Tuning a nanobody against a Ruminococcus cyclophilin-like protein

The target, a cyclophilin-like domain-containing protein from Ruminococcus: MAYEAHLTRADLWVYDKEPITFDEVKALTLPDGFEAVENCTFSDGAVSISLGKCAVYTRPDGVKNFLIFGNGAPSFKILSEEDAKPFIKLAELLGAKVQGDDGEIYTHEGVQWE

The starting nanobody: DVQLVESGGGVVQPGGSLRLSCVASGYTSDSYSTGWYRQAPGKEREKVAHINRIGFISYADSAKGRFTISRDESKNTVYLQMNSLRPEDTAAYYCRAFRVKDLEEYWGQGTLVTVSS

Co-folded model of the target and the binder:
């Protein structure tokens, strides 16, 4: 359904056996716009959904995106290359890359395959 | 059954253009990432261009500025527009559909492109 990107140290996120943890992210001096949240919720005013542990990125215009921690590499929803940029900065602090659902790599120079 | 059929190959002079088509059946073209690959005689298959399920595109250095990948979802087709063709572009061109989440991969049969005087 939704297209996601993953922060991973593995060659391919589906095989990541040592995923980045929330505690690792929480321990960082986070880049501007990020906040580590233990009990993250999303609300559209009518419905509130628990996301568990997350790193929330808030754009200057107030729009939020959520890095969700679960089983495997943490992921965020991506609709454009612009959505990836703050997560590339976060990934660098973790020695990781941002890899889309289908294996493409998001970098400061653009989208790469491998 | 997922099937990919390439077409549009042929013989052209240097500087010419060709448009390759990859028609998908058994799935919608926006359900998989799609790439064009090529293999020249005696060489390994190499990446040319790629478009993911949400339209993100990447090109190999050899293709940048000359080739354009695109998708027409209404025809279930991915295209490779090849301009300013050179003799070194001579190869069999293959369409690949894949989805990493499901570890699925499909290849077409290939279409031959020959660039010569």
């Amino acid at each position: 359904m939704a297209y996601e990107a993953h922060l991973t140290r593995a060659d391919l996120w589906v095989y990541d056996k040592e995923p980045i943890t929330f505690d690792e992210v929480k321990a960082l001096t986070l880049p501007d716009g990020f906040e580590a949240v233990e009990n993250c919720t999303f609300s559209d005013g009518a419905v509130s959904i628990s996301l568990g542990k997350c790193a929330v990125y808030t754009r200057p215009d107030g729009v939020k995106n959520f890095l969700i921690f679960g089983n495997g590499a943490p992921s965020f929803k991506i609709l454009s290359e612009e959505d990836a940029k703050p997560f590339i900065k976060l990934a660098e602090l973790l020695g990781a890359k941002v890899q889309g659902d289908d294996g493409e790599i998001y970098t400061h120079e653009g989208v790469q395959w491998e | 059954d997922v099937q990919l059929v390439e077409s549009g190959g042929g013989v052209v002079q240097p500087g010419g253009s060709l448009r390759l088509s990859c028609v998908a059946s058994g799935y919608t073209s926006d359900s998989y990432s799609t790439g064009w690959y090529r293999q020249a005689p005696g060489k390994e298959r190499e990446k040319v261009a790629h478009i993911n399920r949400i339209g993100f595109i990447s090109y190999a250095d050899s293709a940048k500025g000359r080739f354009t990948i695109s998708r027409d979802e209404s025809k279930n087709t991915v295209y490779l527009q090849m301009n300013s063709l050179r003799p070194e572009d001579t190869a069999a061109y293959y369409c690949r559909a894949f989805r990493v989440k499901d570890l699925e991969e499909y290849w077409g049969q290939g279409t031959l492109v020959t660039v010569s005087s």

The site is mostly loops. On the target, it includes the acidic residues D101, D102 and E104, a largely hydrophobic stretch from L12 to Y15, and the aromatic rings of Y3, Y106 and W113. The nanobody meets it with all three CDRs and a little framework. Residues are numbered sequentially along each chain, not by an antibody scheme.

All structures here are computed, and each change in binding is a model's prediction, not a measurement. Every mutation is in the nanobody, and each variant is compared with the parent, the best design up to that point.

With S58->A and V100->L, the variant is predicted to outperform the starting design. In CDR2, A58 keeps serine's contact with the target's W113 and adds Q112. In CDR3, L100 lies against the target's L12, V14 and D102, as valine did, and gains a backbone hydrogen bond to D102. The nanobody's Y37 also reaches W113. Both residues become more hydrophobic, which plausibly suits their neighbors, though neither can take sole credit. This variant becomes the parent.

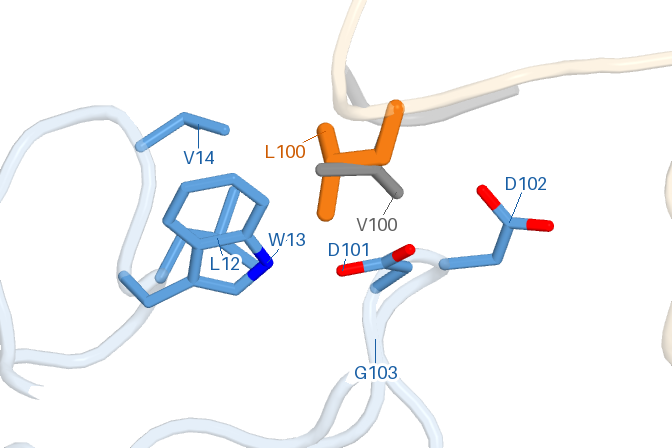
V100->L beside target residues L12, V14 and D102, with the old side chain gray, the new one orange and the target blue. In every panel, a dashed line is a polar contact in that particular model; the discussion ignores those that don't recur across predictions.

For R53->N with F98->H, the binding outlook is likely negative. In the parent, R53 of CDR2 forms salt bridges with the target's D101 and D102, and F98 of CDR3 rests against D102. The variant cannot be placed reliably on the target. Losing a positive charge beside those aspartates is a reasonable suspect, but the mutations are not tested apart here.

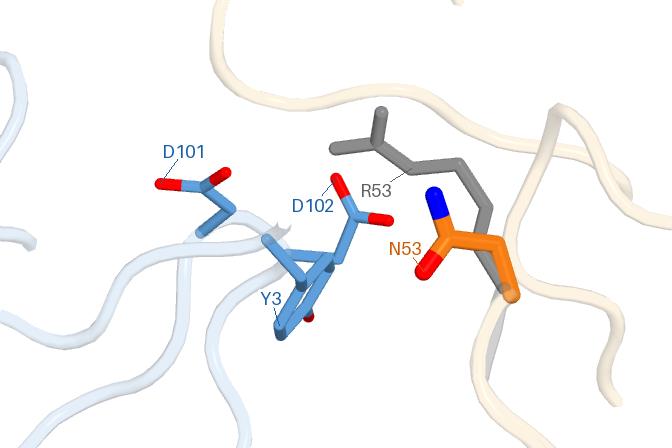
R53->N with the target's Y3, D101 and D102.

When H50->I is paired with L100->I, predicted binding stays about level. I50 in CDR2 touches the target's W113 as histidine did, and I100 keeps leucine's contacts, backbone hydrogen bond included. The nanobody's N52 gains a contact with W113 while Y37 loses one. The interface changes little, and the parent stays.

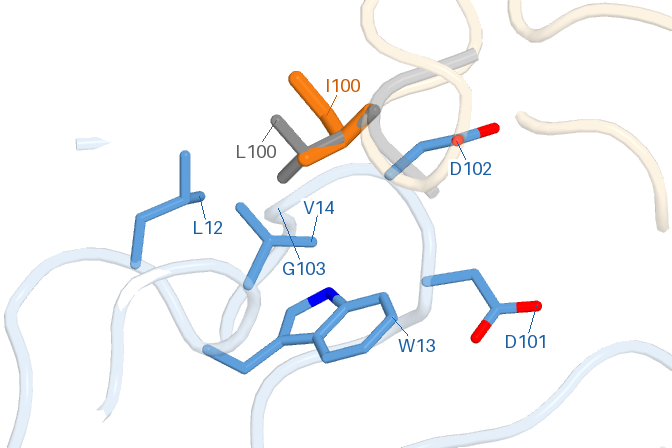
L100->I among the target's L12, V14 and D102.

Combining I54->L with F98->T is predicted to destabilize the complex. L54 in CDR2 still meets the target's Y3 but lets go of L79, and the smaller T98 loses phenylalanine's hold on D102. The nanobody's L100 also drops its backbone hydrogen bond. New contacts from its L103 to the target's V14 and Y15 apparently do not compensate.

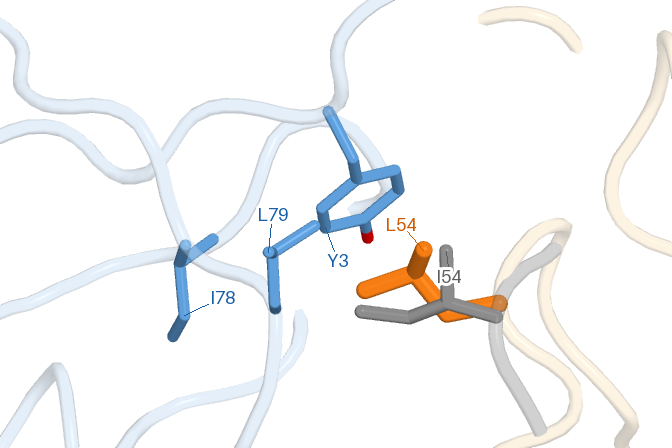
I54->L near the target's Y3, I78 and L79.

S33->A with R99->Q makes for an essentially unchanged binder in the model. In CDR1, A33 stays against the target's D102 but gives up serine's hydrogen bond to it. R99 in CDR3 only grazed D102, and glutamine makes no lasting contact. The nanobody's N52 and R53 gain contacts with D102, while N52 and L100 lose hydrogen bonds, so the changes may cancel. Neither mutation is kept.

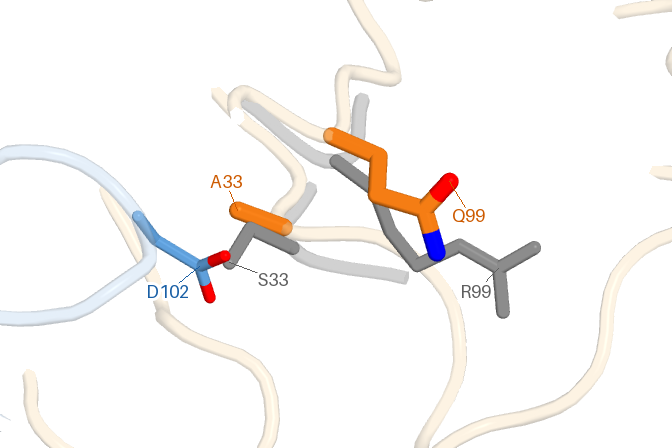
S33->A and R99->Q with the target's D102.

If F98->D and L100->I go in together, the parent is expected to be the far better binder. Both original residues touch the target's D102, and the variant has no dependable modelled position. Aspartate brings a negative charge toward an acidic patch, so repulsion is a plausible cause, particularly as I100 appeared earlier in a neutral variant.

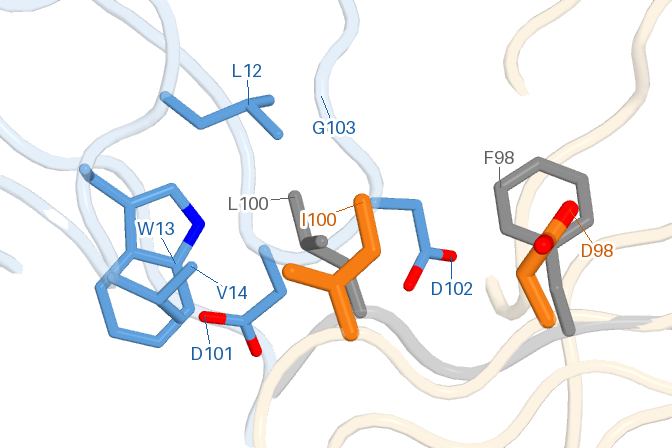
F98->D and L100->I with the target's L12, V14, D101 and D102.

The outlook for S33->A with G35->Q is a large predicted gain in binding. A33 again touches the target's D102 without a hydrogen bond. Glycine at 35 in CDR1 had no steady contact, whereas glutamine reaches the target's W113. The nanobody's H50 now meets D102 and hydrogen bonds to the target's E104, although N52, F98 and L100 each give up an interaction. Since A33 was part of a neutral pair before, Q35 filling empty space is the tempting explanation, but the two may cooperate. Both pass into the new parent.

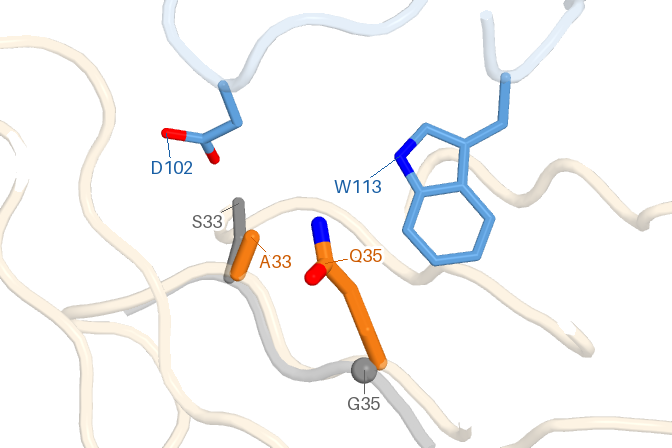
S33->A and G35->Q with the target's D102 and W113.

Predicted binding goes down with L100->A and L103->M. In this parent, L100 spans the target's L12, W13, V14, D101 and D102, while alanine reaches only L12. The neighboring K101 of the nanobody also loses W13. Further along CDR3, M103 keeps the target's Y15 and adds L12, which seems too little to replace the lost hydrophobic bulk.

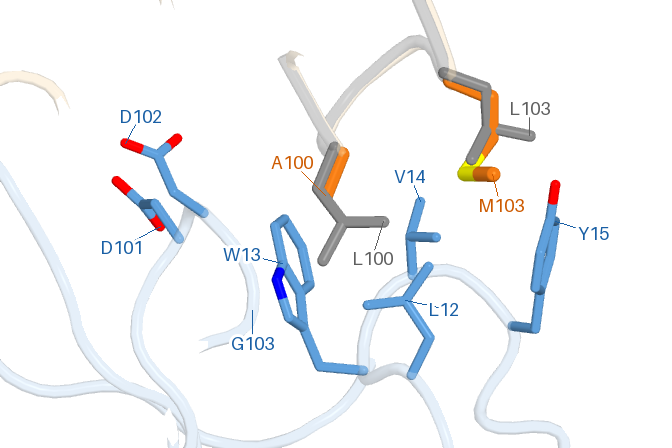
L100->A and L103->M with the target's L12 to Y15 and D101 to G103.

Together, I57->T and L100->I destabilize the modelled complex. Position 57 in CDR2 only brushes the target's V111 with either side chain. I100 holds the target's L12, W13 and V14 but loses D101 and D102. Isoleucine branches closer to the backbone than leucine and may fit this parent less well, though T57 could share the blame.

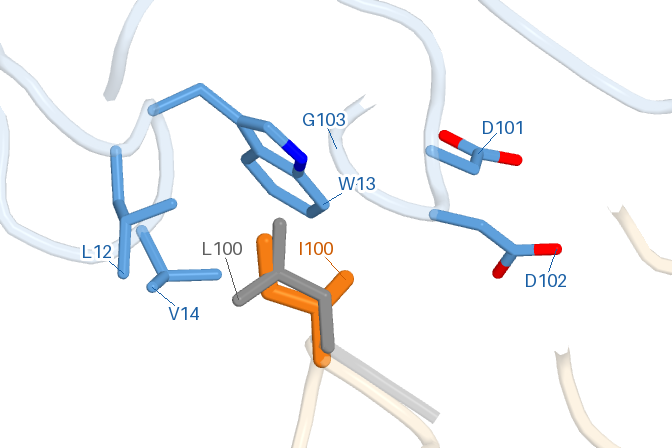
L100->I with the target's L12, W13, V14, D101 and D102.

On its own, F98->H makes for a better predicted binder. Both rings make only glancing contact with the target's D102, so the contacts do not explain the gain, although a more polar ring may be more comfortable near an aspartate. The result adds to the suspicion that R53->N caused the earlier setback, albeit in a different parent. H98 is carried forward.

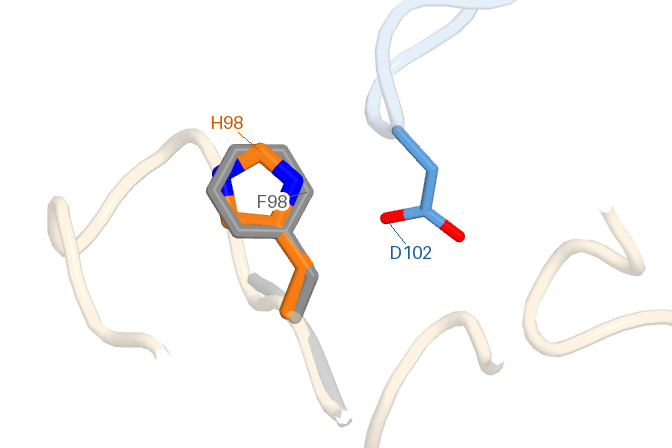
F98->H next to the target's D102.

Should L100->Q go ahead, the variant is expected to fall far behind the parent. Glutamine still touches the target's L12 and V14 but loses D102, and the framework's K47 slips off the target's E114. With similar size and a polar tip, glutamine is probably a poor partner for those hydrophobic side chains.

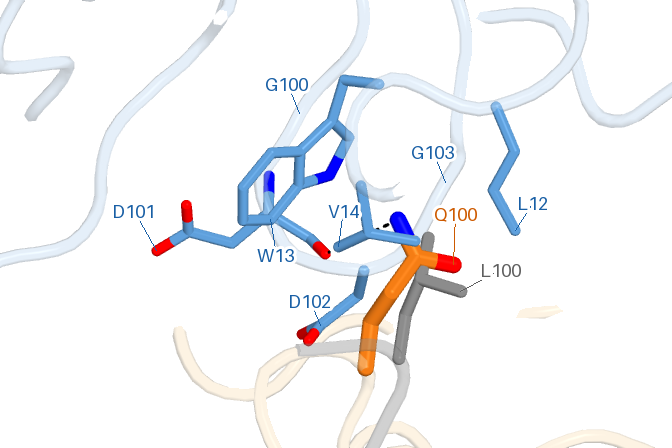
L100->Q among the target's L12, V14 and D102.

For F56->V, the binding outlook is likely positive. This CDR2 phenylalanine lay across the target's I78, S80, E81 and Y106. Valine keeps only Y106 from that set and picks up V111, while the nanobody's I54 gains the target's L79 and R53 gains contact with D102. The smaller side chain may let the whole loop settle closer. V56 joins the parent.

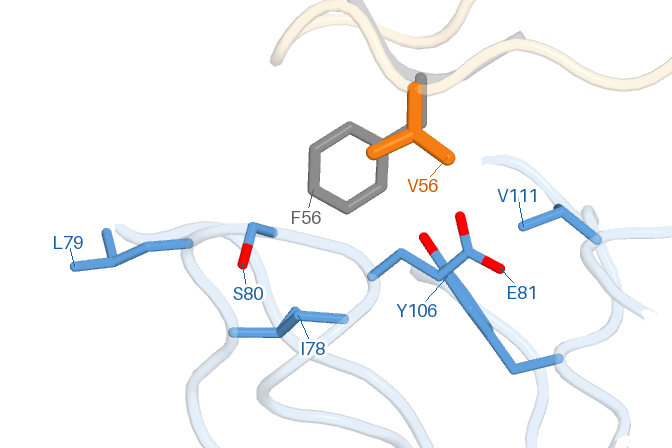
F56->V with the target's I78, S80, E81, Y106 and V111.

With R53->K and L100->Y, predicted binding drops steeply. Lysine keeps the target's Y3 and a backbone hydrogen bond to D102, but despite its charge it loses the salt bridges to D101 and D102. Y100 exchanges the target's V14 for G103. Arginine's broad, forked tip may be needed to engage both aspartates, and tyrosine may be too bulky, but their effects cannot be separated.

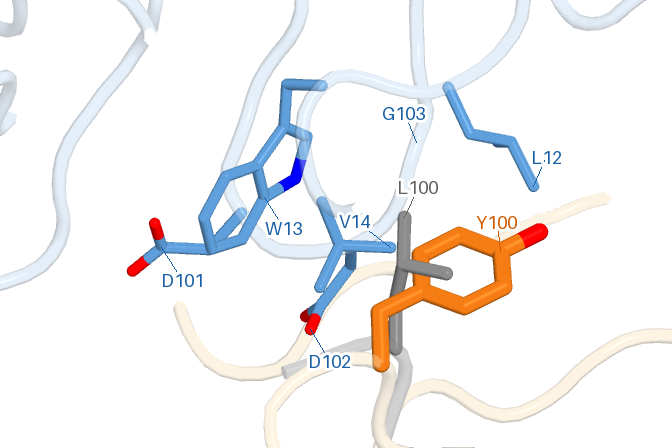
L100->Y with the target's L12, V14, D102 and G103.

L103->Y leaves the predicted stability of the complex about where it was. Tyrosine retains leucine's contact with the target's Y15 and extends to V14. This spot seems to have room for a ring without rewarding it, so the parent keeps leucine.

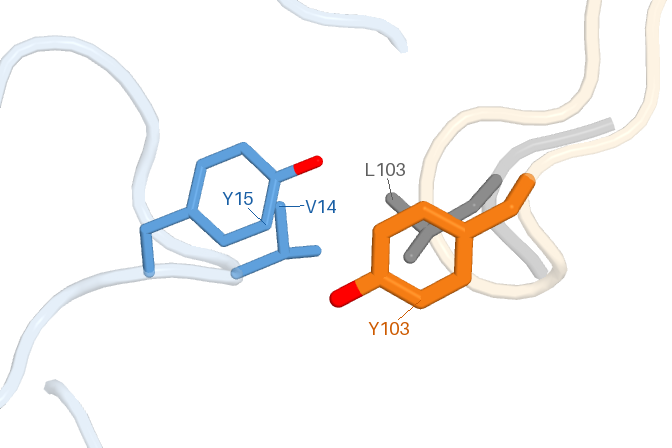
L103->Y beside the target's V14 and Y15.

A58->Q makes for a much worse binder in the model. Alanine nestles against the target's V111, Q112 and W113, and glutamine loses Q112. The losses spread: the nanobody's Q35 and Y37 both leave W113, and H50 leaves the target's D102. A longer side chain seems to wedge this part of the interface apart.

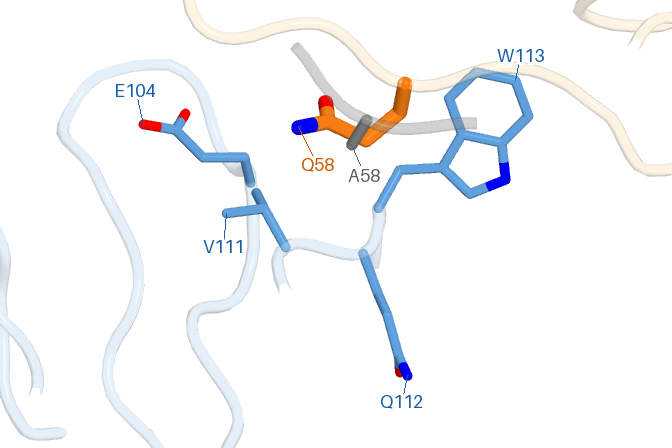
A58->Q with the target's V111, Q112 and W113.

If A33->G is made, the parent should remain much the stronger predicted binder. Glycine forms a backbone hydrogen bond to the target's D102, but the methyl group that sat against it is gone. The nanobody's H50 also loses its hydrogen bond to the target's E104, and R53 loses some contact with D102. That methyl may steady the surrounding arrangement, which flexible glycine would do poorly.

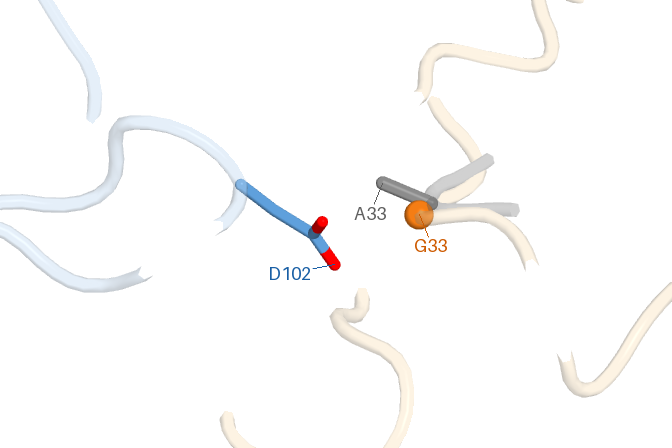
A33->G at the target's D102.

The predicted outlook for A58->M is strongly negative. Methionine keeps all of alanine's contacts and adds the target's E104. Yet the nanobody's Q35 and Y37 again lose W113, and H50 again loses D102. A polar and a hydrophobic replacement cause the same disruption, which points to size as the problem.

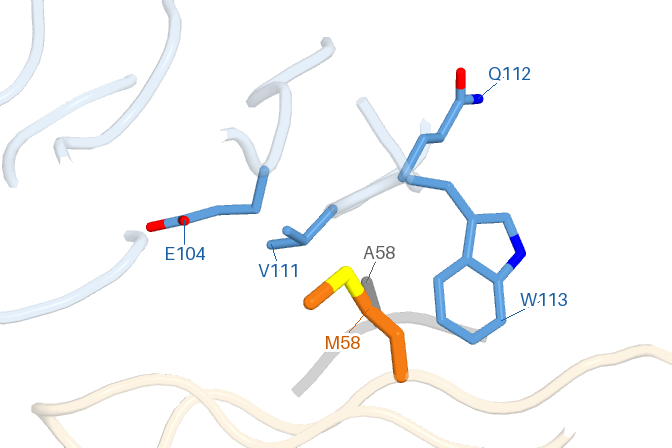
A58->M with the target's E104, V111, Q112 and W113.

Under H50->W, modelled binding falls sharply. Tryptophan still touches the target's E104 and W113, but loses both D102 and the hydrogen bond to E104. Nearby, the nanobody's N52 loses contacts with Y3 and E104, and A58 loses Q112. The larger ring probably crowds its neighbors while failing to reproduce histidine's polar interaction.

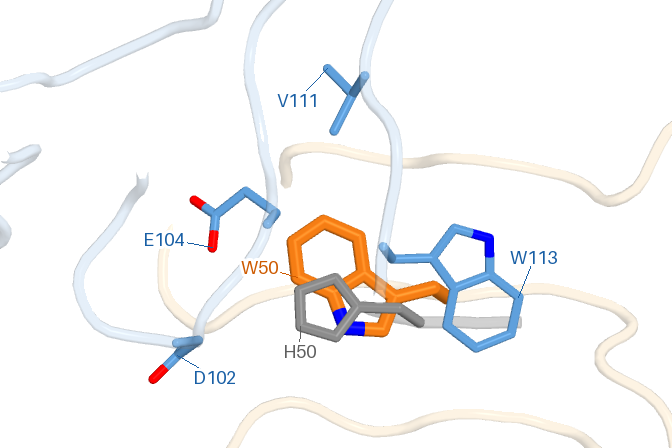
H50->W with the target's D102, E104 and W113.

H50->T with V56->I is predicted to destabilize the complex greatly. Threonine retains only the target's W113, giving up D102 and E104. I56 keeps valine's contacts and adds the target's S80, while the nanobody's A58 loses W113. The missing hydrogen bond to E104 is a likely contributor, though I56 is not tested alone. The earlier neutral variant with I50 came from a parent that had no such bond to lose.

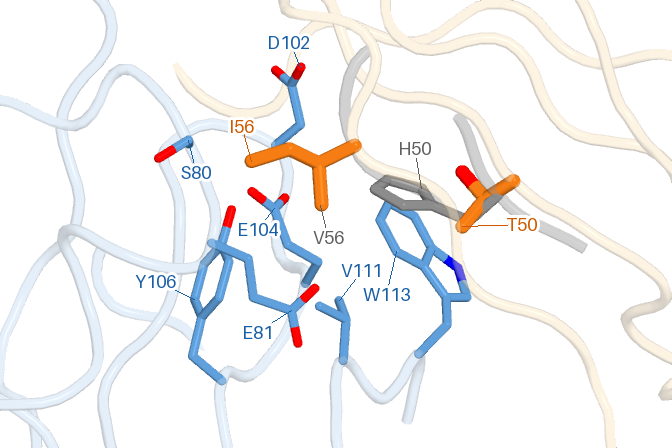
H50->T and V56->I with the target's S80, D102, E104, Y106, V111 and W113.

The best design overall carries S33->A, G35->Q, F56->V, S58->A, F98->H and V100->L. It is predicted to bind far better than the starting nanobody, and its interface is modelled with confidence.

Its sequence: DVQLVESGGGVVQPGGSLRLSCVASGYTSDSYATQWYRQAPGKEREKVAHINRIGVIAYADSAKGRFTISRDESKNTVYLQMNSLRPEDTAAYYCRAHRLKDLEEYWGQGTLVTVSS

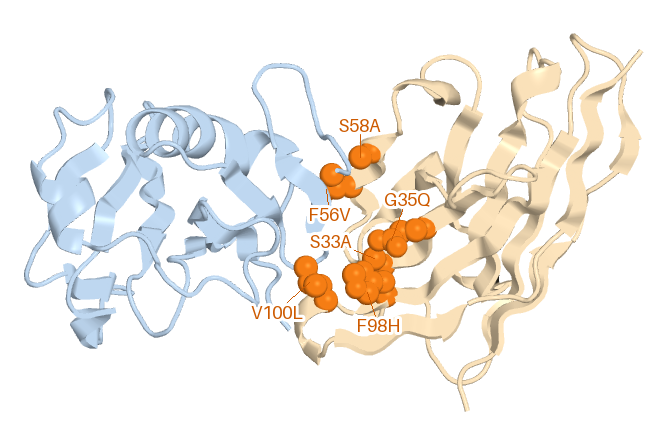
The whole final complex, with the target pale blue, the nanobody pale orange and the side chains that differ from the start as orange spheres.

At the target's acidic patch, the predictions favor arginine at nanobody position 53 to bridge D101 and D102, histidine at 50 to hydrogen bond with E104, and alanine at 33 against D102. Histidine is preferred to phenylalanine at 98. Around the target's W113, they favor glutamine at 35, in company with A33, alongside Y37 and a small alanine at 58. The rest of CDR2 does well with N52 and I54 against the target's Y3 and a compact valine at 56 against Y106 and V111. The target's L12 and V14 are best served by a medium-sized hydrophobic residue at 100, preferably leucine, while 103 accepts leucine or tyrosine.

The predictions argue against long side chains at 58, tryptophan at 50, glycine at 33 and glutamine at 100. Less directly, they warn against replacing R53 or putting a negative charge at 98. An extra contact is no guarantee of a gain on this surface, where the favored side chains tend to be those that let their neighbors stay against the target.